Designing a minibinder against a bacterial MerR family regulator

This site on a bacterial MerR family transcriptional regulator poses a problem of mixed chemistry. Its largely helical surface sets hydrophobic side chains among histidines, lysines and glutamates, and covering a nonpolar patch can also take water away from the polar groups beside it.

The target sequence is: MNVSEFSKHMGVNPHTVRYYDKLGLLDDVYRLPSGHRYFQEKDIAWFEFIQRLKGTGMPIEKIRIYAALRKEGKKTLASRQDMLKEHSAKLQQKIQIEQQHLVKLNDKINLYQCALDGKISLD

The starting binder, a three-helix protein of 91 residues, is: SDAEEAIEELKRQRRKLERQSESISGEAKRKVDKLLDEVKDLLEELEKYLDGDMDEDEFADIMFDIHVKFEKMQELIDEARDEAFDEAMDN

In silico complex, binder last:
Amino acid sequence: MNVSEFSKHMGVNPHTVRYYDKLGLLDDVYRLPSGHRYFQEKDIAWFEFIQRLKGTGMPIEKIRIYAALRKEGKKTLASRQDMLKEHSAKLQQKIQIEQQHLVKLNDKINLYQCALDGKISLD
Amino acid sequence: SDAEEAIEELKRQRRKLERQSESISGEAKRKVDKLLDEVKDLLEELEKYLDGDMDEDEFADIMFDIHVKFEKMQELIDEARDEAFDEAMDN
């Protein structure tokens, strides 16, 4: 795939793909003899992974560091794992906030039900 | 062009965050408003690319800066909304 085809496939603007590549987020994109970028299945899988990290709230600066470590190969596996553990912990905190909000909402619903049943007054 | 579409997409994202910021107040609102102004200025810089006054490396650097600022704005808005939700449920 060329840049235009890859961008359409991933649902992003070609300038987004180019700036990702410029910033080092994309790893070893193949160059045709013409010098043009050629995107492969591995680039789709990697781009999807980046999009999932972004979608769960990982800052783009952290994703950039992760990508740089990945390029160094297996010797950075522990460092990359630590970054994902940190992100997982932050995501867990966001989930806990939503769970707490759900509990409070359910308590409010129960209070309204008590008022509708004539057990209390909400004046 | 692709560059025009990219700039327009960033402008849409800025407008979306601006609308979200209407539901918050206080210090968070002031910080988001400042970041919105900074992004507006950076979007005007990106227009130089369309005129040939900017190279692709500069364009990419400014795009990155805008995205970092968007992330900061979203974080401020989310925190303020969580606090407002807690306050509303406690009353």

Every structure and outcome here is a computed prediction, and none comes from an experiment. Each mutant is compared with the working design, the highest-ranked sequence up to that point, and its substitutions carry forward only where stated. Target residues are identified as such, and all others belong to the binder.

1. What happens on changing Val68 to Ile and Phe85 to Lys? Prediction: The mutant ranks far lower than the starting design. Both positions lie in helix 3, where Val68 rests against target Glu61 and Phe85 against target His101. The mutant cannot be placed reliably on the target, so its contacts cannot show which substitution is responsible.

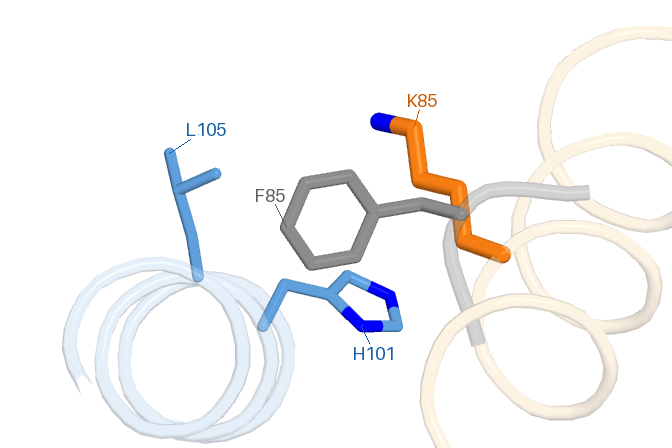
Phe85 to Lys is shown near target His101 and Leu105, with the old side chain gray, the new one orange and target residues blue. Here and below, any dashes link polar atoms that lie close in one sampled model; the description keeps to bonds found in a majority of the models.

2. How does the binder respond to Asp2 to His with Phe59 to Tyr? Prediction: The pair is predicted to be neutral. In helix 1, His2 keeps the backbone hydrogen bond to target Asn13 and the packing against target Pro14, contacts that may depend little on side chain identity. In helix 3, Tyr59 only grazes target His15, where Phe59 packs, and Ala60 loses contact with target Tyr19.

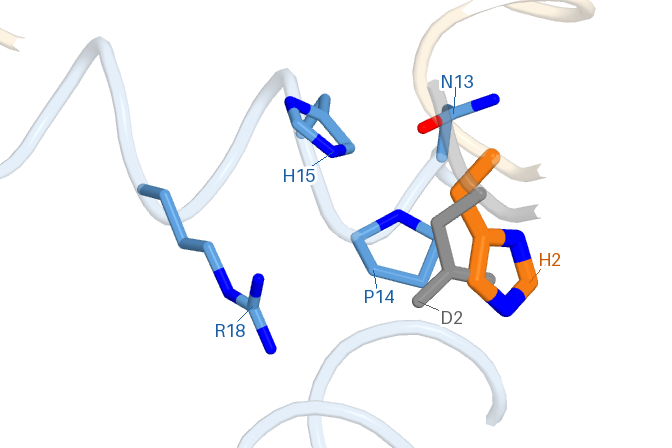
Asp2 to His is shown with target Asn13, Pro14, His15 and Arg18.

3. What follows from Glu9 to Lys and Asp86 to Arg? Prediction: The result is a poorer predicted binder. Asp86, in helix 3, forms a hydrogen bond to target His101 and a salt bridge with target Lys104, while Arg86 hardly meets either. In helix 1, position 9 loses a faint contact with target Asn13. Positive charge near the target lysine may be unfavorable, though neither substitution is tested alone.

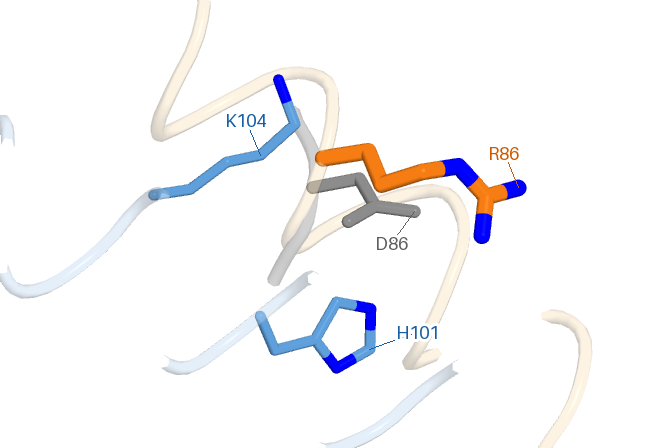
Asp86 to Arg is shown with target His101 and Lys104.

4. What about Ala3 to Asn with Asp86 to Gln? Prediction: The ranking is about the same. Gln86 gives up the salt bridge but keeps the hydrogen bond to target His101 and lies against target His101 and Lys104. In helix 1, Asn3 loses alanine's packing and backbone hydrogen bond with target His15, and Asp2 leaves target Asn13 and Pro14 to pair with target Arg18. New hydrogen bonds from Glu9 to target Asn13 and His15 may help offset the losses.

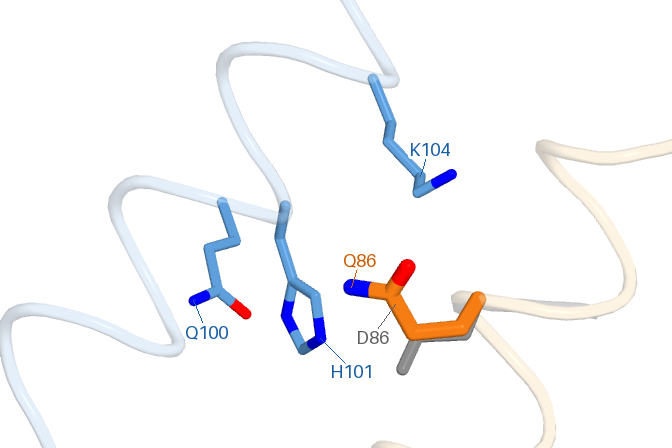
Asp86 to Gln is shown with target Gln100, His101 and Lys104.

5. How do Ala6 to Asp and Phe85 to Asp fare? Prediction: They are predicted to be strongly deleterious. Ala6, in helix 1, originally sits against target His15, as Phe85 does against target His101. Burying carboxylates in these places could be costly, but the mutant yields no dependable model of the complex to check this against.

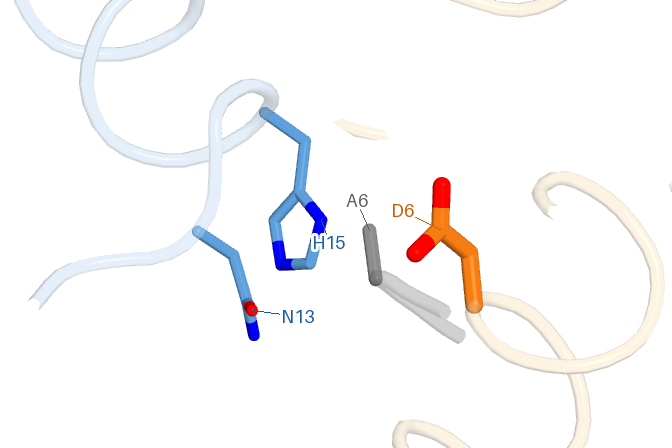
Ala6 to Asp is shown with target Asn13 and His15.

6. What is the effect of Ala3 to Asn with Phe64 to Tyr? Prediction: This mutant ranks higher and becomes the working design. In helix 3, Tyr64 retains the ring's contacts with target Leu23 and Ile60 and leans on target Arg64 in place of Glu61. Its hydroxyl may suit the polar rim of this hydrophobic patch. Helix 1 also rearranges its contacts as in mutant 4, so the gain belongs to the pair.

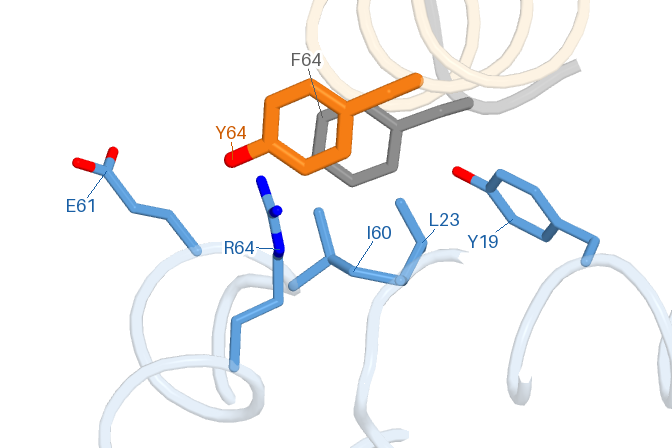
Phe64 to Tyr is shown with target Tyr19, Leu23, Ile60, Glu61 and Arg64.

7. Where do Glu9 to Met and Tyr64 to Phe leave the binder? Prediction: It scores below the working design. Met9 touches target Asn13 but cannot reproduce glutamate's hydrogen bonds to target Asn13 and His15. Phe64 keeps the tyrosine's packing partners and adds target Glu61. Both substitutions remove polar groups, and this mutant alone cannot separate their effects.

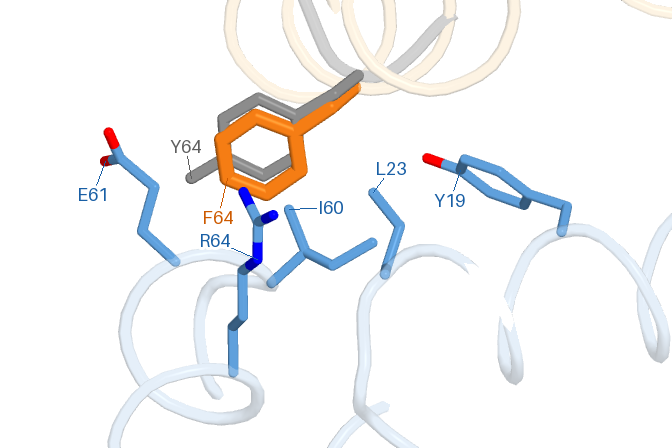
Tyr64 to Phe is shown with target Leu23, Ile60, Glu61 and Arg64.

8. What does Asp57 to Phe do? Prediction: It is predicted to diminish binding. Asp57, early in helix 3, forms a salt bridge with target Lys22, whereas Phe57 finds no lasting partner. The likely cost is a lost charge pair with no hydrophobic packing in return.

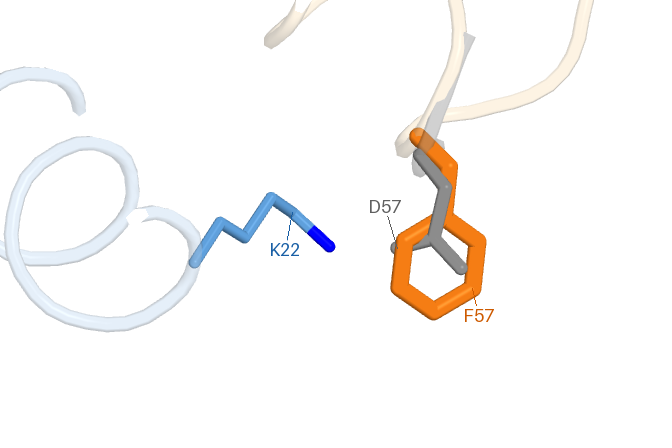
Asp57 to Phe is shown with target Lys22.

9. How does Val68 to Glu compare? Prediction: The mutant is a much poorer predicted binder. Val68 only brushes target Ile60 in the working design, but Glu68 brings a negative charge close to target Glu61. Repulsion is the probable cause, although Glu9 also loses its hydrogen bond to target Asn13. A position with little contact can still be sensitive to its neighbors.

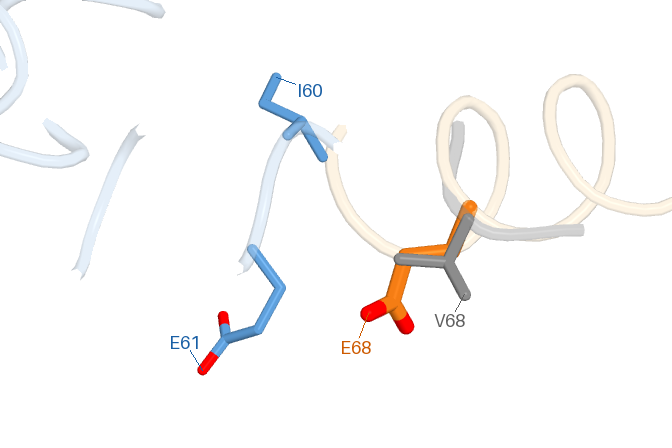
Val68 to Glu is shown with target Ile60 and Glu61.

10. What happens with Tyr64 to Phe alone? Prediction: The mutant scores about level with the working design, and Tyr64 stays. Either ring lies against target Leu23, Ile60 and Arg64, so the hydroxyl appears dispensable here. This points to Glu9 to Met as the likely liability in mutant 7, and cautions against crediting tyrosine alone for mutant 6.

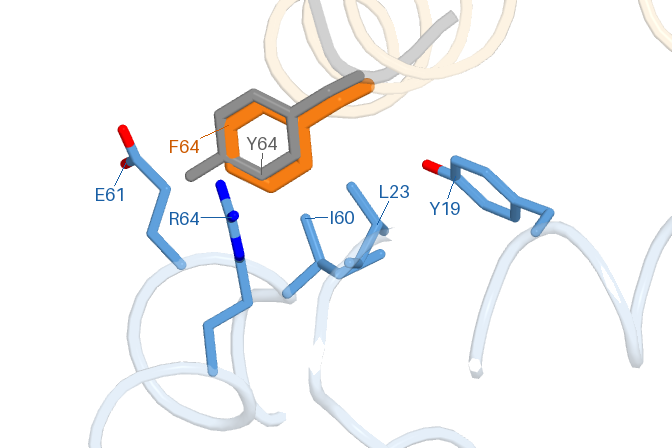
Tyr64 to Phe is shown among target Tyr19, Leu23, Ile60, Glu61 and Arg64.

11. What comes of Phe85 to Ile with Ala88 to Gln? Prediction: The pair ranks far lower. Ile85 still meets target His101, and position 88, also in helix 3, still only skims target Lys108. Elsewhere Glu9 loses its hold on target Asn13 and His15, while Tyr64 and Asp82 gain hydrogen bonds. A flat aromatic ring may fit the histidine better than a branched side chain, but the contacts do not clearly explain so large a drop.

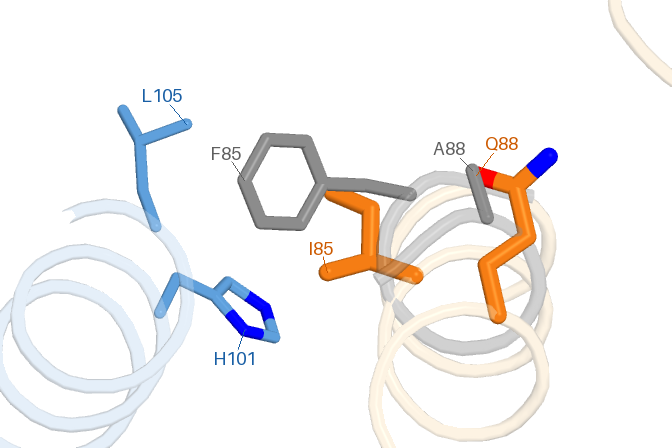
Phe85 to Ile and Ala88 to Gln are shown with target His101 and Leu105.

12. How does the binder respond to Ala60 to Val? Prediction: The substitution is predicted to boost binding and joins the working design. Ala60, in helix 3, contacts target Lys22, and the larger valine reaches target Tyr19 as well. The added nonpolar bulk plausibly fills space beside that ring, outweighing the loss of Glu9's hydrogen bond to target Asn13.

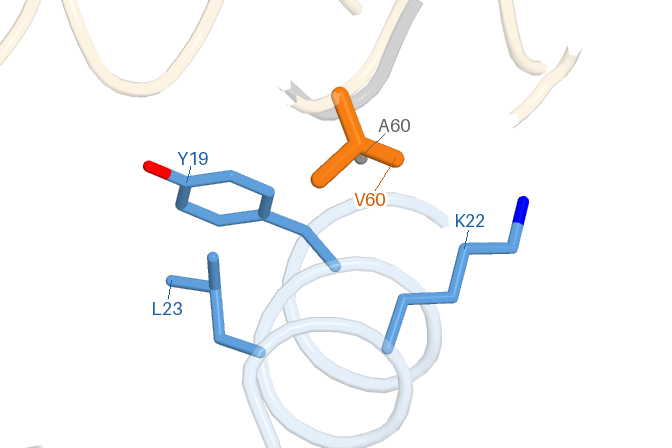
Ala60 to Val is shown with target Tyr19, Lys22 and Leu23.

13. What follows from Glu71 to Trp and Phe85 to Leu? Prediction: This mutant scores far below the working design. Glu71, midway along helix 3, nestles against target Pro59 and Ile60 and hydrogen bonds to the latter's backbone. Tryptophan lacks the carboxylate for that bond, and leucine removes the ring beside target His101. Either could matter, but the modelled placement is too uncertain to tell.

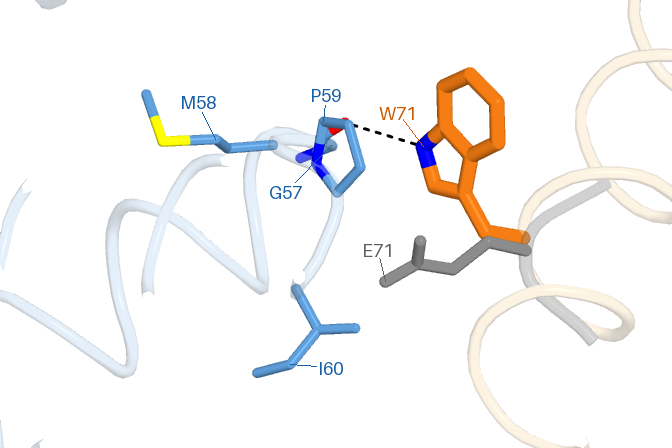
Glu71 to Trp is shown with target Gly57, Met58, Pro59 and Ile60.

14. What about Phe85 to Asn with Asp90 to Glu? Prediction: Together they are predicted to diminish binding sharply. Asn85 retains only a trace of the contact with target His101. At the end of helix 3, Glu90 loses aspartate's salt bridge with target Lys104 despite having the same charge. Both losses may contribute.

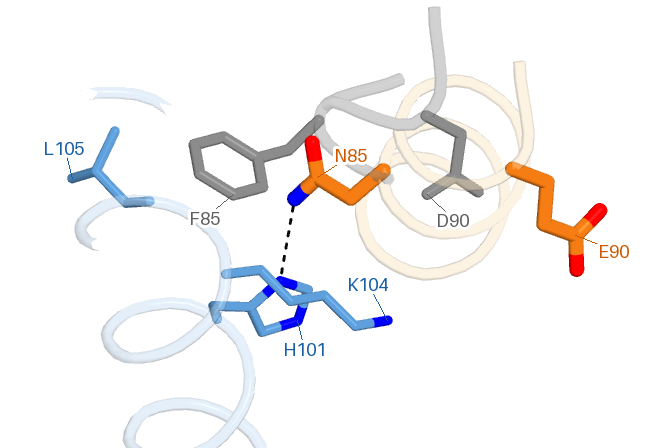
Phe85 to Asn and Asp90 to Glu are shown with target His101, Lys104 and Leu105.

15. What does Asp86 to Val do? Prediction: It is predicted to be neutral, and Asp86 stays. Valine exchanges the hydrogen bond to target His101 and the salt bridge with target Lys104 for packing along that lysine, while Met89 gains contact with target Lys108. As with glutamine in mutant 4, a negative charge here seems optional.

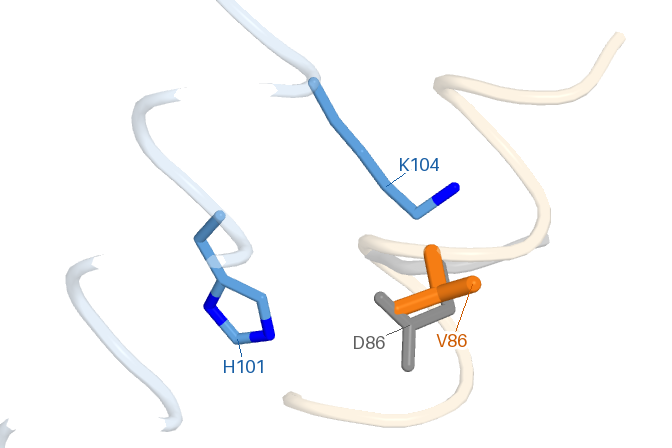
Asp86 to Val is shown with target His101 and Lys104.

16. How do Asn3 to Ala and Ala6 to Leu fare? Prediction: The mutant is a better predicted binder, and both substitutions carry forward. Ala3 recovers its packing and backbone hydrogen bond with target His15, while position 6 shifts from that histidine to target Asn13. Asp2 returns from target Arg18 to target Asn13 and Pro14, and Tyr49 of helix 2 replaces Glu9 in hydrogen bonding to target His15. Helix 1 may be seated better, though the substitutions' separate shares are unknown.

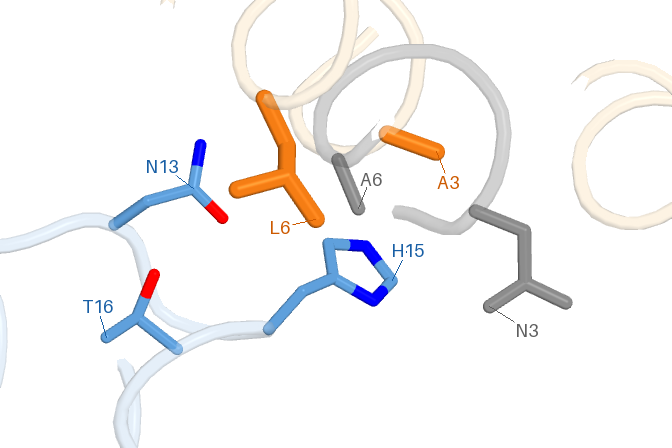
Ala6 to Leu and Asn3 to Ala are shown with target Asn13, His15 and Thr16.

17. What is the effect of Leu6 to Tyr with His67 to Phe? Prediction: The mutant ranks much lower. Tyr6 spreads from target Asn13 onto His15 and Thr16, and Phe67, in helix 3, presses on target Tyr19, which His67 scarcely reaches. However, Ala3 and Tyr49 lose their hydrogen bonds to target His15. The larger rings may gain contact at the expense of the surrounding fit.

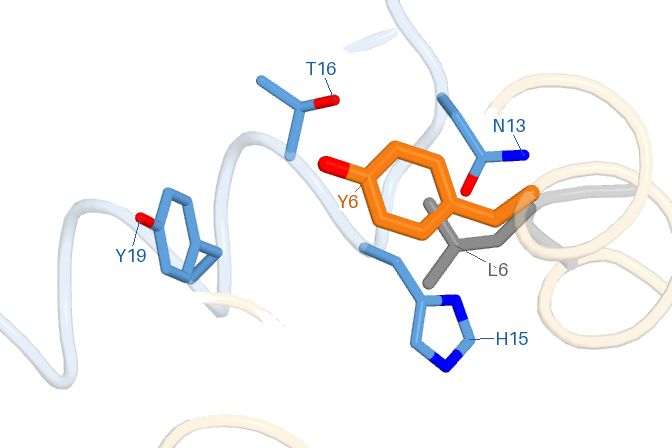
Leu6 to Tyr is shown with target Asn13, His15, Thr16 and Tyr19.

The best design overall is mutant 16, which differs from the start by Ala6 to Leu, Ala60 to Val and Phe64 to Tyr. It ranks far above the starting design, and its interface is modelled with confidence.

Its sequence is: SDAEELIEELKRQRRKLERQSESISGEAKRKVDKLLDEVKDLLEELEKYLDGDMDEDEFVDIMYDIHVKFEKMQELIDEARDEAFDEAMDN

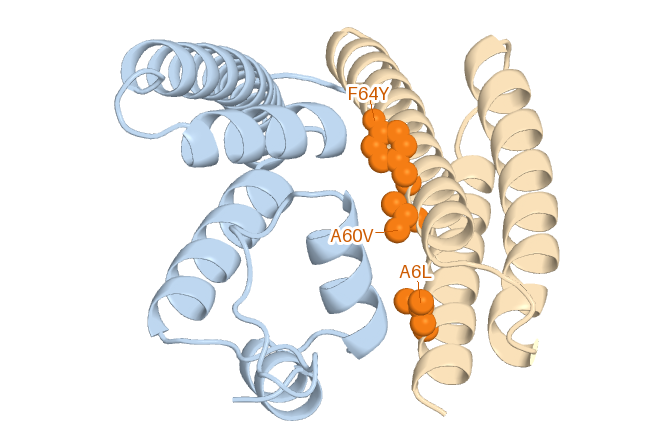
The final complex is shown with the target pale blue, the binder pale orange and the side chains that differ from the start as orange spheres.

The predictions favor a binder whose helix 3 carries most of the interface. They prefer valine to alanine at position 60, against target Tyr19, Lys22 and Leu23, and accept either tyrosine or phenylalanine at 64, against target Leu23 and Ile60. They also favor an acid at 57, opposite target Lys22. Phe85 beside target His101 appears worth keeping, since every mutant replacing it ranks far lower, although each carries another substitution. Evidence for Glu71 at the backbone of target Ile60, and for Asp90 at target Lys104, likewise comes from paired changes. In helix 1, the favored combination is a small Ala3 with an aliphatic Leu6, around target Asn13 and His15.

The predictions argue most directly against an acid at 68, near target Glu61, and against phenylalanine at 57. Less directly, they disfavor methionine at 9, the combination of Tyr6 and Phe67, and arginine at 86, a position that otherwise tolerates aspartate, glutamine or valine.